# A minibinder against an Arthrobacter FadR/GntR regulator

The target is a FadR/GntR family transcriptional regulator from an unclassified Arthrobacter.

Target sequence: MAMRPDQVSVGLIEMRRMVETGAAALAAKRYTPEQAERMRECIADMKRFHDSGDLDRFVEADIGFHDAVLKASGNPFVRALFAQLGQLLYVTRRETSAVEVIQQHAIDYHQRVLDSILSGDAERSRQAMDEHMDQTNADYERYVRGAKS

Starting binder: SRKEQLEDLLEALKIAADAIKAAASSESAGSPVTQYIKEKLKKIMEKLFKIADKIATPDDVDILKEVAKLRKWLKKQ

Folding the sequences together gives this model.
């Protein structure tokens, strides 16, 4: 795929926003204890691999958190949409997560999303994921796109 | 239930359509990246239309109207 990373990330962030905010709202209503534990594990793994400097494992845990939210949504068709992003998501997250402060921001906002889902409040969860998409876009603009200009 | 599956499917179709629209209005709308994303989303929408055809009954009038609107819209994309 001969694409510029900044072009991939911008389009990808907007597509993710459409898919993932709805999924978070559903997850707040539908998650199981096992799915909650999986989401916790993904964040714990992100922290661990951030501390150890293992970028590939960090990116896997980051994507795993989002997949866990989609699974907790209980809508297999919405999860299938997310699955289509596969390699695109990995490549773009690896590039942006090479910027270490972005890793910390992702951990912080994933925790906000998880806390919202565990509260059972669908609208709070939608907002938390939307704010995470805003954070992702802002970090991309500031640390990836801005650094190249 | 079958009704819940149809509702989940319609929701996914609406999301996919919105994602295609968002990609088309981005600053990189004409790029190979945007075409790649649109192609992936179109393929999954086509699969979802087939699933809707298999599980819907004549009693699912409102959902089928929504699906038909999205099917017609997709042909123009």
């Amino acid at each position: 795929m001969a694409m510029r990373p900044d072009q991939v990330s911008v389009g990808l962030i907007e597509m993710r926003r459409m898919v993932e905010t709805g999924a978070a709202a559903l997850a707040a209503k539908r998650y199981t204890p096992e799915q909650a534990e999986r989401m916790r594990e993904c964040i714990a793994d992100m922290k661990r691999f951030h501390d150890s400097g293992d970028l590939d494992r960090f990116v896997e845990a980051d994507i795993g958190f989002h997949d866990a939210v989609l699974k907790a949504s209980g809508n297999p068709f919405v999860r299938a949409l997310f699955a289509q992003l596969g390699q695109l998501l990995y490549v773009t997250r690896r590039e942006t997560s090479a910027v270490e402060v972005i890793q910390q921001h992702a951990i912080d906002y994933h925790q906000r999303v998880l806390d919202s889902i565990l509260s059972g409040d669908a609208e709070r969860s939608r907002q938390a994921m939307d704010e995470h998409m805003d954070q992702t876009n802002a970090d991309y603009e500031r640390y990836v796109r801005g650094a190249k200009s | 239930s079958r009704k819940e599956q149809l509702e989940d499917l319609l929701e996914a179709l609406k999301i996919a359509a919105d994602a295609i629209k968002a990609a088309a209005s981005s600053e990189s709308a004409g790029s190979p990246v945007t075409q790649y994303i649109k192609e992936k989303l179109k393929k999954i929408m086509e699969k979802l239309f087939k699933i809707a055809d298999k599980i819907a009954t004549p009693d699912d009038v409102d959902i089928l109207k929504e699906v038909a609107k999205l099917r017609k819209w997709l042909k123009k994309q």

All structures and binding outcomes here are computed predictions, and none has been tested experimentally.

## Helix 1 and the surface around target Phe77

Lysine in place of Gln5, near the start of the binder's first helix, is predicted to stabilize the complex. The glutamine only grazes target Phe77, whereas the lysine rests against it. Lysine has a long hydrocarbon stem, which probably covers the ring while its charge stays in water. This variant becomes the running best.

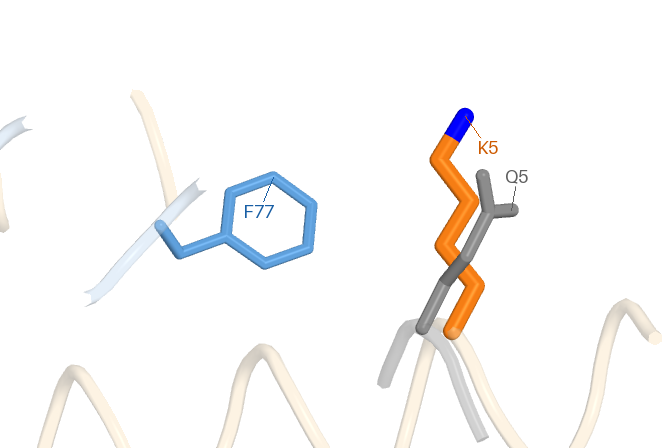
Lysine in place of binder Gln5 beside target Phe77, with the old side chain gray, the new one orange and the target's residues blue. These views use one predicted model apiece and draw its polar contacts as dashes; the description keeps to bonds found in a majority of the models.

With glutamine in place of Ile15, further along helix 1, predicted affinity is far lower. The isoleucine lies against target Val19, Val78 and Leu81; the glutamine keeps only Val19, and the binder's Ala23 and Thr34 lose target Met15. A polar amide among these greasy side chains likely gives up water without finding hydrogen-bond partners. Ile15 stays.

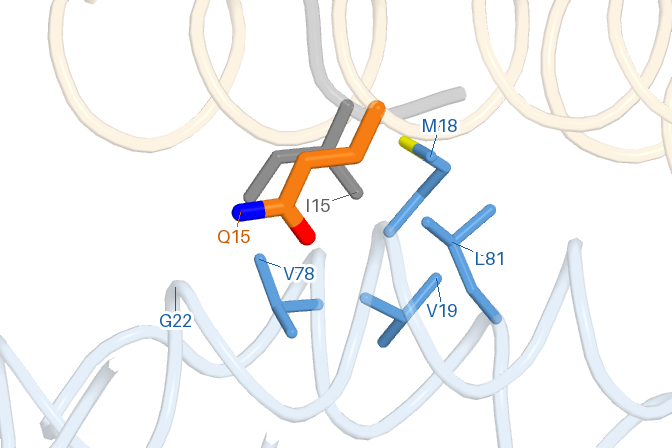
Glutamine in place of binder Ile15, with target Met18, Val19, Gly22, Val78 and Leu81.

Valine in place of Ala12, also in helix 1, is predicted to destabilize the complex severely. It retains the alanine's contacts with target Phe77 and Val78 and adds Leu81, but the binder's Ile15 and Ala16 both lose Leu81, and its Ala19 loses target Met18. I read this as a tight spot where a branched side chain shifts the whole helix, so an added contact can come at its neighbors' expense. The change is dropped.

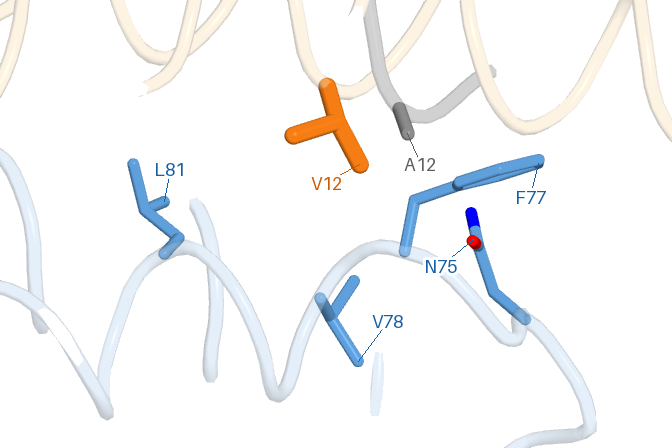
Valine in place of binder Ala12, with target Asn75, Phe77, Val78 and Leu81.

## Helix 2, the loop and the edge near target Asn75

The predicted effect of phenylalanine in place of Leu48, in the binder's second helix, is positive. The leucine touches only target Phe77, while the ring spans Phe77 and Leu81, plausibly covering this hydrophobic surface more fully. Binder Glu11 also gains a hydrogen bond to target Asn75, although binder Ile37 and Ile44 lose target Leu85 and Leu81, respectively. Phe48 joins Lys5 in the running best.

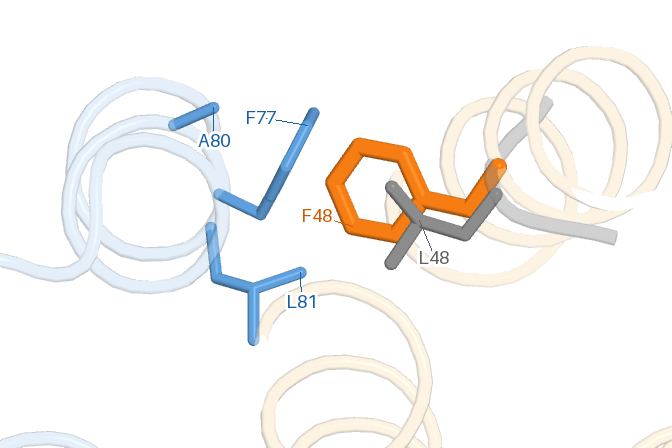
Phenylalanine in place of binder Leu48, with target Phe77, Ala80 and Leu81.

The next variant combines tyrosine in place of Asp8, tyrosine in place of Glu27, phenylalanine in place of Gly30 and leucine in place of Phe48. Predicted affinity is far lower, and the binder cannot be placed on the target with any confidence. In the running best, Asp8 makes a backbone hydrogen bond with target Asn75 and touches Phe77, while binder loop residues 27 and 30 have no lasting contact. Leucine at 48 was workable earlier, so the new aromatics are suspect, but no single change can be blamed. None is kept.

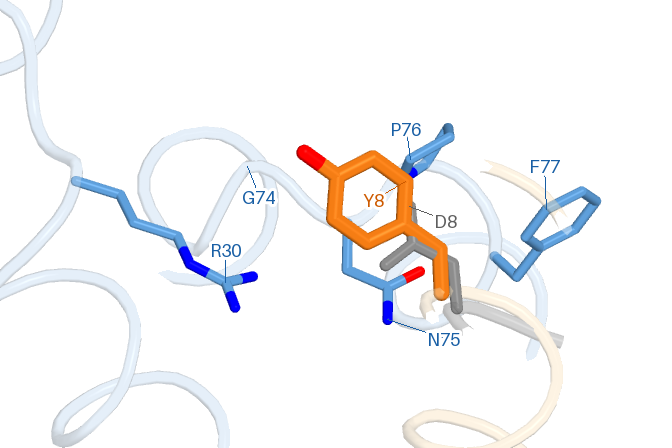
Tyrosine in place of binder Asp8, with target Arg30, Gly74, Asn75, Pro76 and Phe77.

## The middle of helix 1 and the adjoining loop

Tryptophan in place of Asp18 has a negative predicted effect. The indole keeps the aspartate's contact with target Met18 and reaches Glu14 too, yet binder Ile15 loses target Val78, Glu11 loses target Leu26, and Ala19 loses target Met18. Its bulk may unseat helix 1 by more than some new contacts on helix 2 can repay. The running best keeps Asp18.

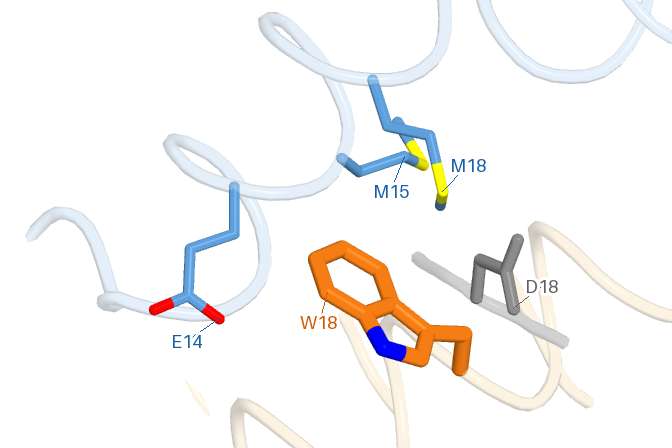
Tryptophan in place of binder Asp18, with target Glu14, Met15 and Met18.

Methionine in place of Ile15 leaves predicted affinity about the same. The longer chain holds target Val19 and Val78, releases Leu81, and extends to Gly22 and Leu26. Set beside the glutamine result, this suggests that the site cares more about hydrophobicity than exact shape. Isoleucine remains in the running best.

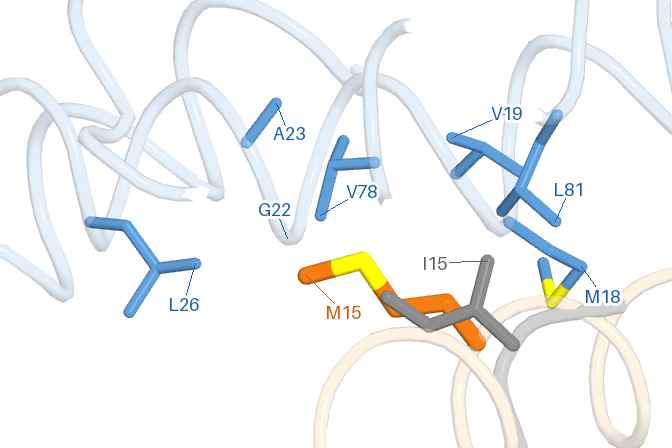
Methionine in place of binder Ile15, with target Met18, Val19, Gly22, Ala23, Leu26, Val78 and Leu81.

For glutamate in place of Ala16, the predicted effect is strongly negative. The alanine sits against target Leu81; the glutamate loses that contact and only brushes Phe77, while neighboring binder Ile15 comes away from target Val78 and Leu81. A long, charged side chain is probably hard to accommodate on this nonpolar face, and the change is discarded.

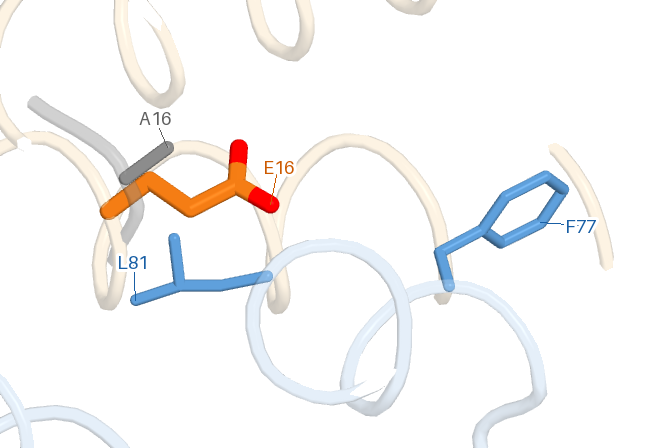
Glutamate in place of binder Ala16, with target Phe77 and Leu81.

Glycine in place of Ser28, in the binder's loop, is predicted neither to stabilize nor to destabilize the complex appreciably. The serine hydrogen-bonds to the backbone of target Gln7 and Gly11, and the glycine makes no persistent contact. Those bonds seem to be worth little, perhaps because water replaces them easily. Ser28 is retained.

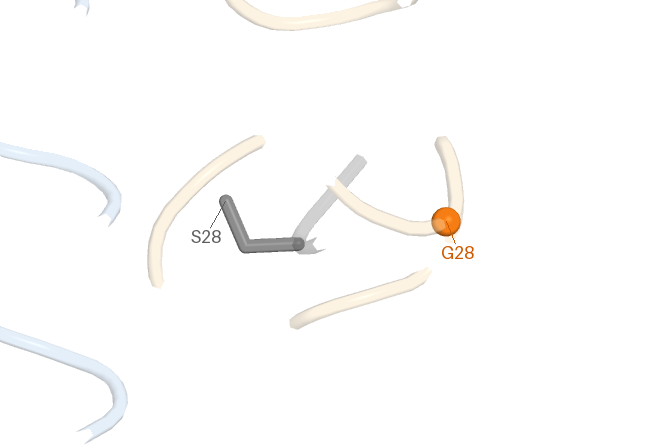
Glycine in place of binder Ser28, with the old binder laid onto the new pose and no target residue near enough to draw.

## Position 41 and the contacts along helix 1

Another variant carries valine in place of Ile15, valine in place of Ala16, glutamate in place of Asp18 and phenylalanine in place of Leu41. Together their predicted effect is neutral. Binder Val15 keeps target Val19 and Leu81 but loses Val78, while Val16 and Glu18 preserve the contacts with target Leu81 and Met18, respectively. On helix 2, the leucine only skims target Met15, Leu81 and Gln84, whereas the phenylalanine settles against Met15, Val19, Gln84 and Leu85. Gains and losses may cancel, but they cannot be separated here. The running best is unchanged.

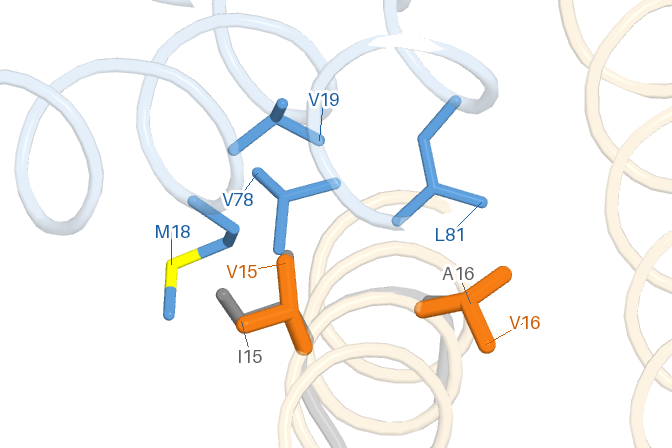
Valine in place of both binder Ile15 and Ala16, with target Met18, Val19, Val78 and Leu81.

Predicted affinity is lower with alanine in place of Leu41. Of the leucine's light contacts, only a faint one with target Met15 survives. The larger side chain probably fills space between the chains or supports the binder's own helices, so even a residue with marginal contacts can matter. Leu41 stays.

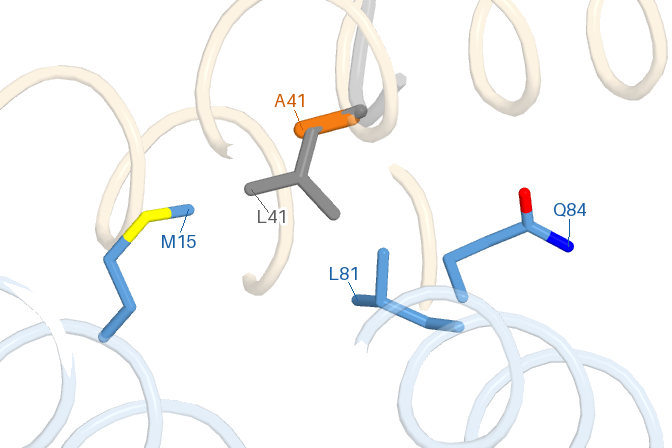
Alanine in place of binder Leu41, with target Met15, Leu81 and Gln84.

Glutamate in place of Asp8 makes no real difference to predicted affinity. The backbone hydrogen bond with target Asn75 persists, as do the contacts with Asn75 and Phe77. This spot seems to have room for an extra methylene, but the change is not adopted.

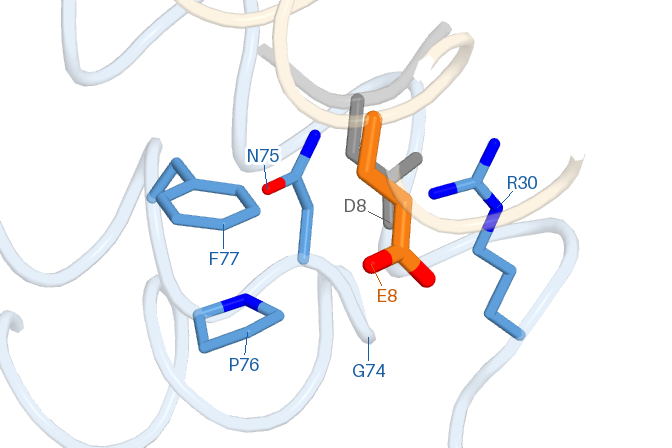
Glutamate in place of binder Asp8, with target Arg30, Gly74, Asn75, Pro76 and Phe77.

With isoleucine in place of Leu41, the predicted effect is again neutral. It meets target Met15 more firmly than the leucine does, without the light touches on Leu81 and Gln84. Comparable hydrophobic volume appears sufficient, which fits the alanine result. The running best keeps its leucine.

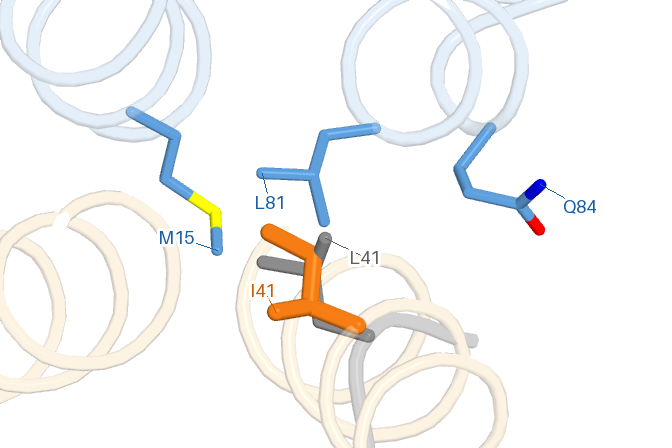
Isoleucine in place of binder Leu41, with target Met15, Leu81 and Gln84.

Asparagine in place of Asp8 also leaves the predicted stability of the complex essentially unchanged. It reproduces the aspartate's hydrogen bond and its contacts with target Asn75 and Phe77, so the negative charge looks dispensable in this design. Asp8 remains.

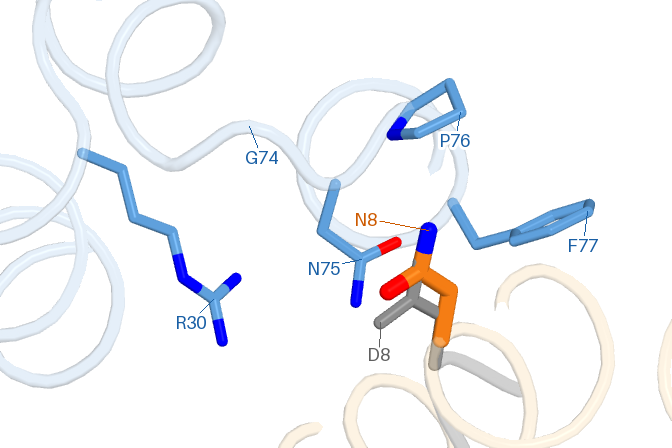
Asparagine in place of binder Asp8, with target Arg30, Gly74, Asn75, Pro76 and Phe77.

## Across both helices

Methionine in place of Ile15, leucine in place of Ala23, lysine in place of Gln35 and valine in place of Ala52 are together predicted to stabilize the complex. On helix 1, the methionine trades target Val19 and Leu81 for Gly22 and Leu26 while keeping Val78, and position 23 moves from target Met15 to Gly11. Target glycines leave open surface that longer side chains may cover well. On helix 2, positions 35 and 52 make no steady target contact before or after, though binder Ile37 gains target Leu12 and Leu41 closes on target Met15. Methionine alone was neutral, so the gain presumably needs at least one other change, but I cannot say which. The whole set enters the running best.

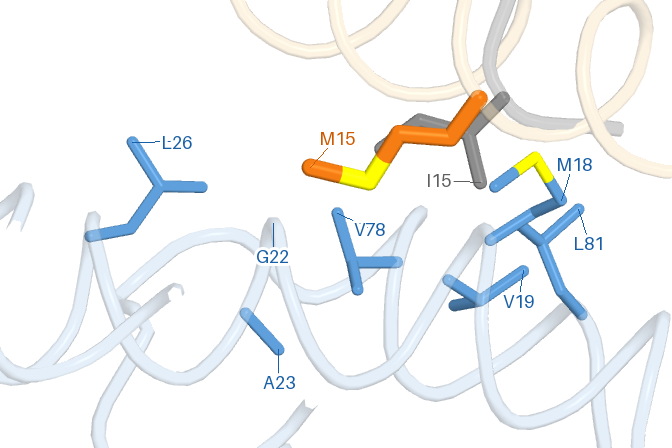
Methionine in place of binder Ile15, with target Met18, Val19, Gly22, Ala23, Leu26, Val78 and Leu81.

Valine in place of Leu9, in helix 1, gives about the same predicted affinity. Both side chains touch target Phe77, and binder Ile51 now reaches that ring as well, possibly making up for the smaller residue. The change is not carried forward.

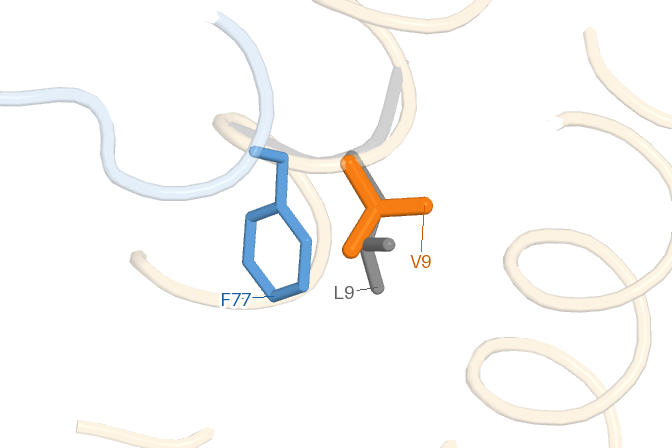
Valine in place of binder Leu9, with target Phe77.

## The whole interface

The best design overall carries Lys5, Met15, Leu23, Lys35, Phe48 and Val52. Its interface is modelled with confidence, and its predicted affinity is far higher than that of the starting binder.

Final binder: SRKEKLEDLLEALKMAADAIKALASSESAGSPVTKYIKEKLKKIMEKFFKIVDKIATPDDVDILKEVAKLRKWLKKQ

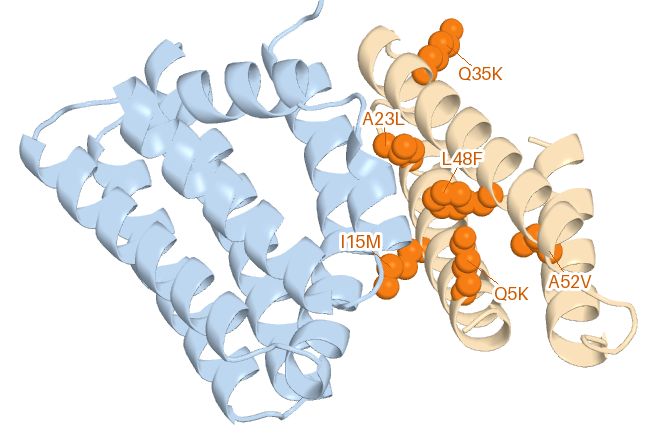
The whole final complex, with the target pale blue, the binder pale orange and the side chains that differ from the start as orange spheres.

The predictions favor a binder that covers the target's hydrophobic Phe77, Val78 and Leu81 with both helices and continues across its Met15 and Met18. Around Phe77, they prefer lysine to glutamine at binder position 5 and phenylalanine to leucine at 48, and accept leucine or valine at 9. Close to the target surface, they favor alanine at binder position 12, a small nonpolar residue at 16, and isoleucine or methionine at 15. Position 41 does best with hydrophobic bulk such as leucine or isoleucine.

At the polar edge, aspartate, glutamate or asparagine serves at binder position 8, and binder Glu11 is modelled pairing with target Arg30 and Asn75. Leu23, Lys35 and Val52 are supported only as a group with the binder's Met15.

The predictions argue against polar or charged side chains at binder positions 15 and 16, added bulk at 12, tryptophan at 18, alanine at 41, and introducing aromatics at 8, 27 and 30 together.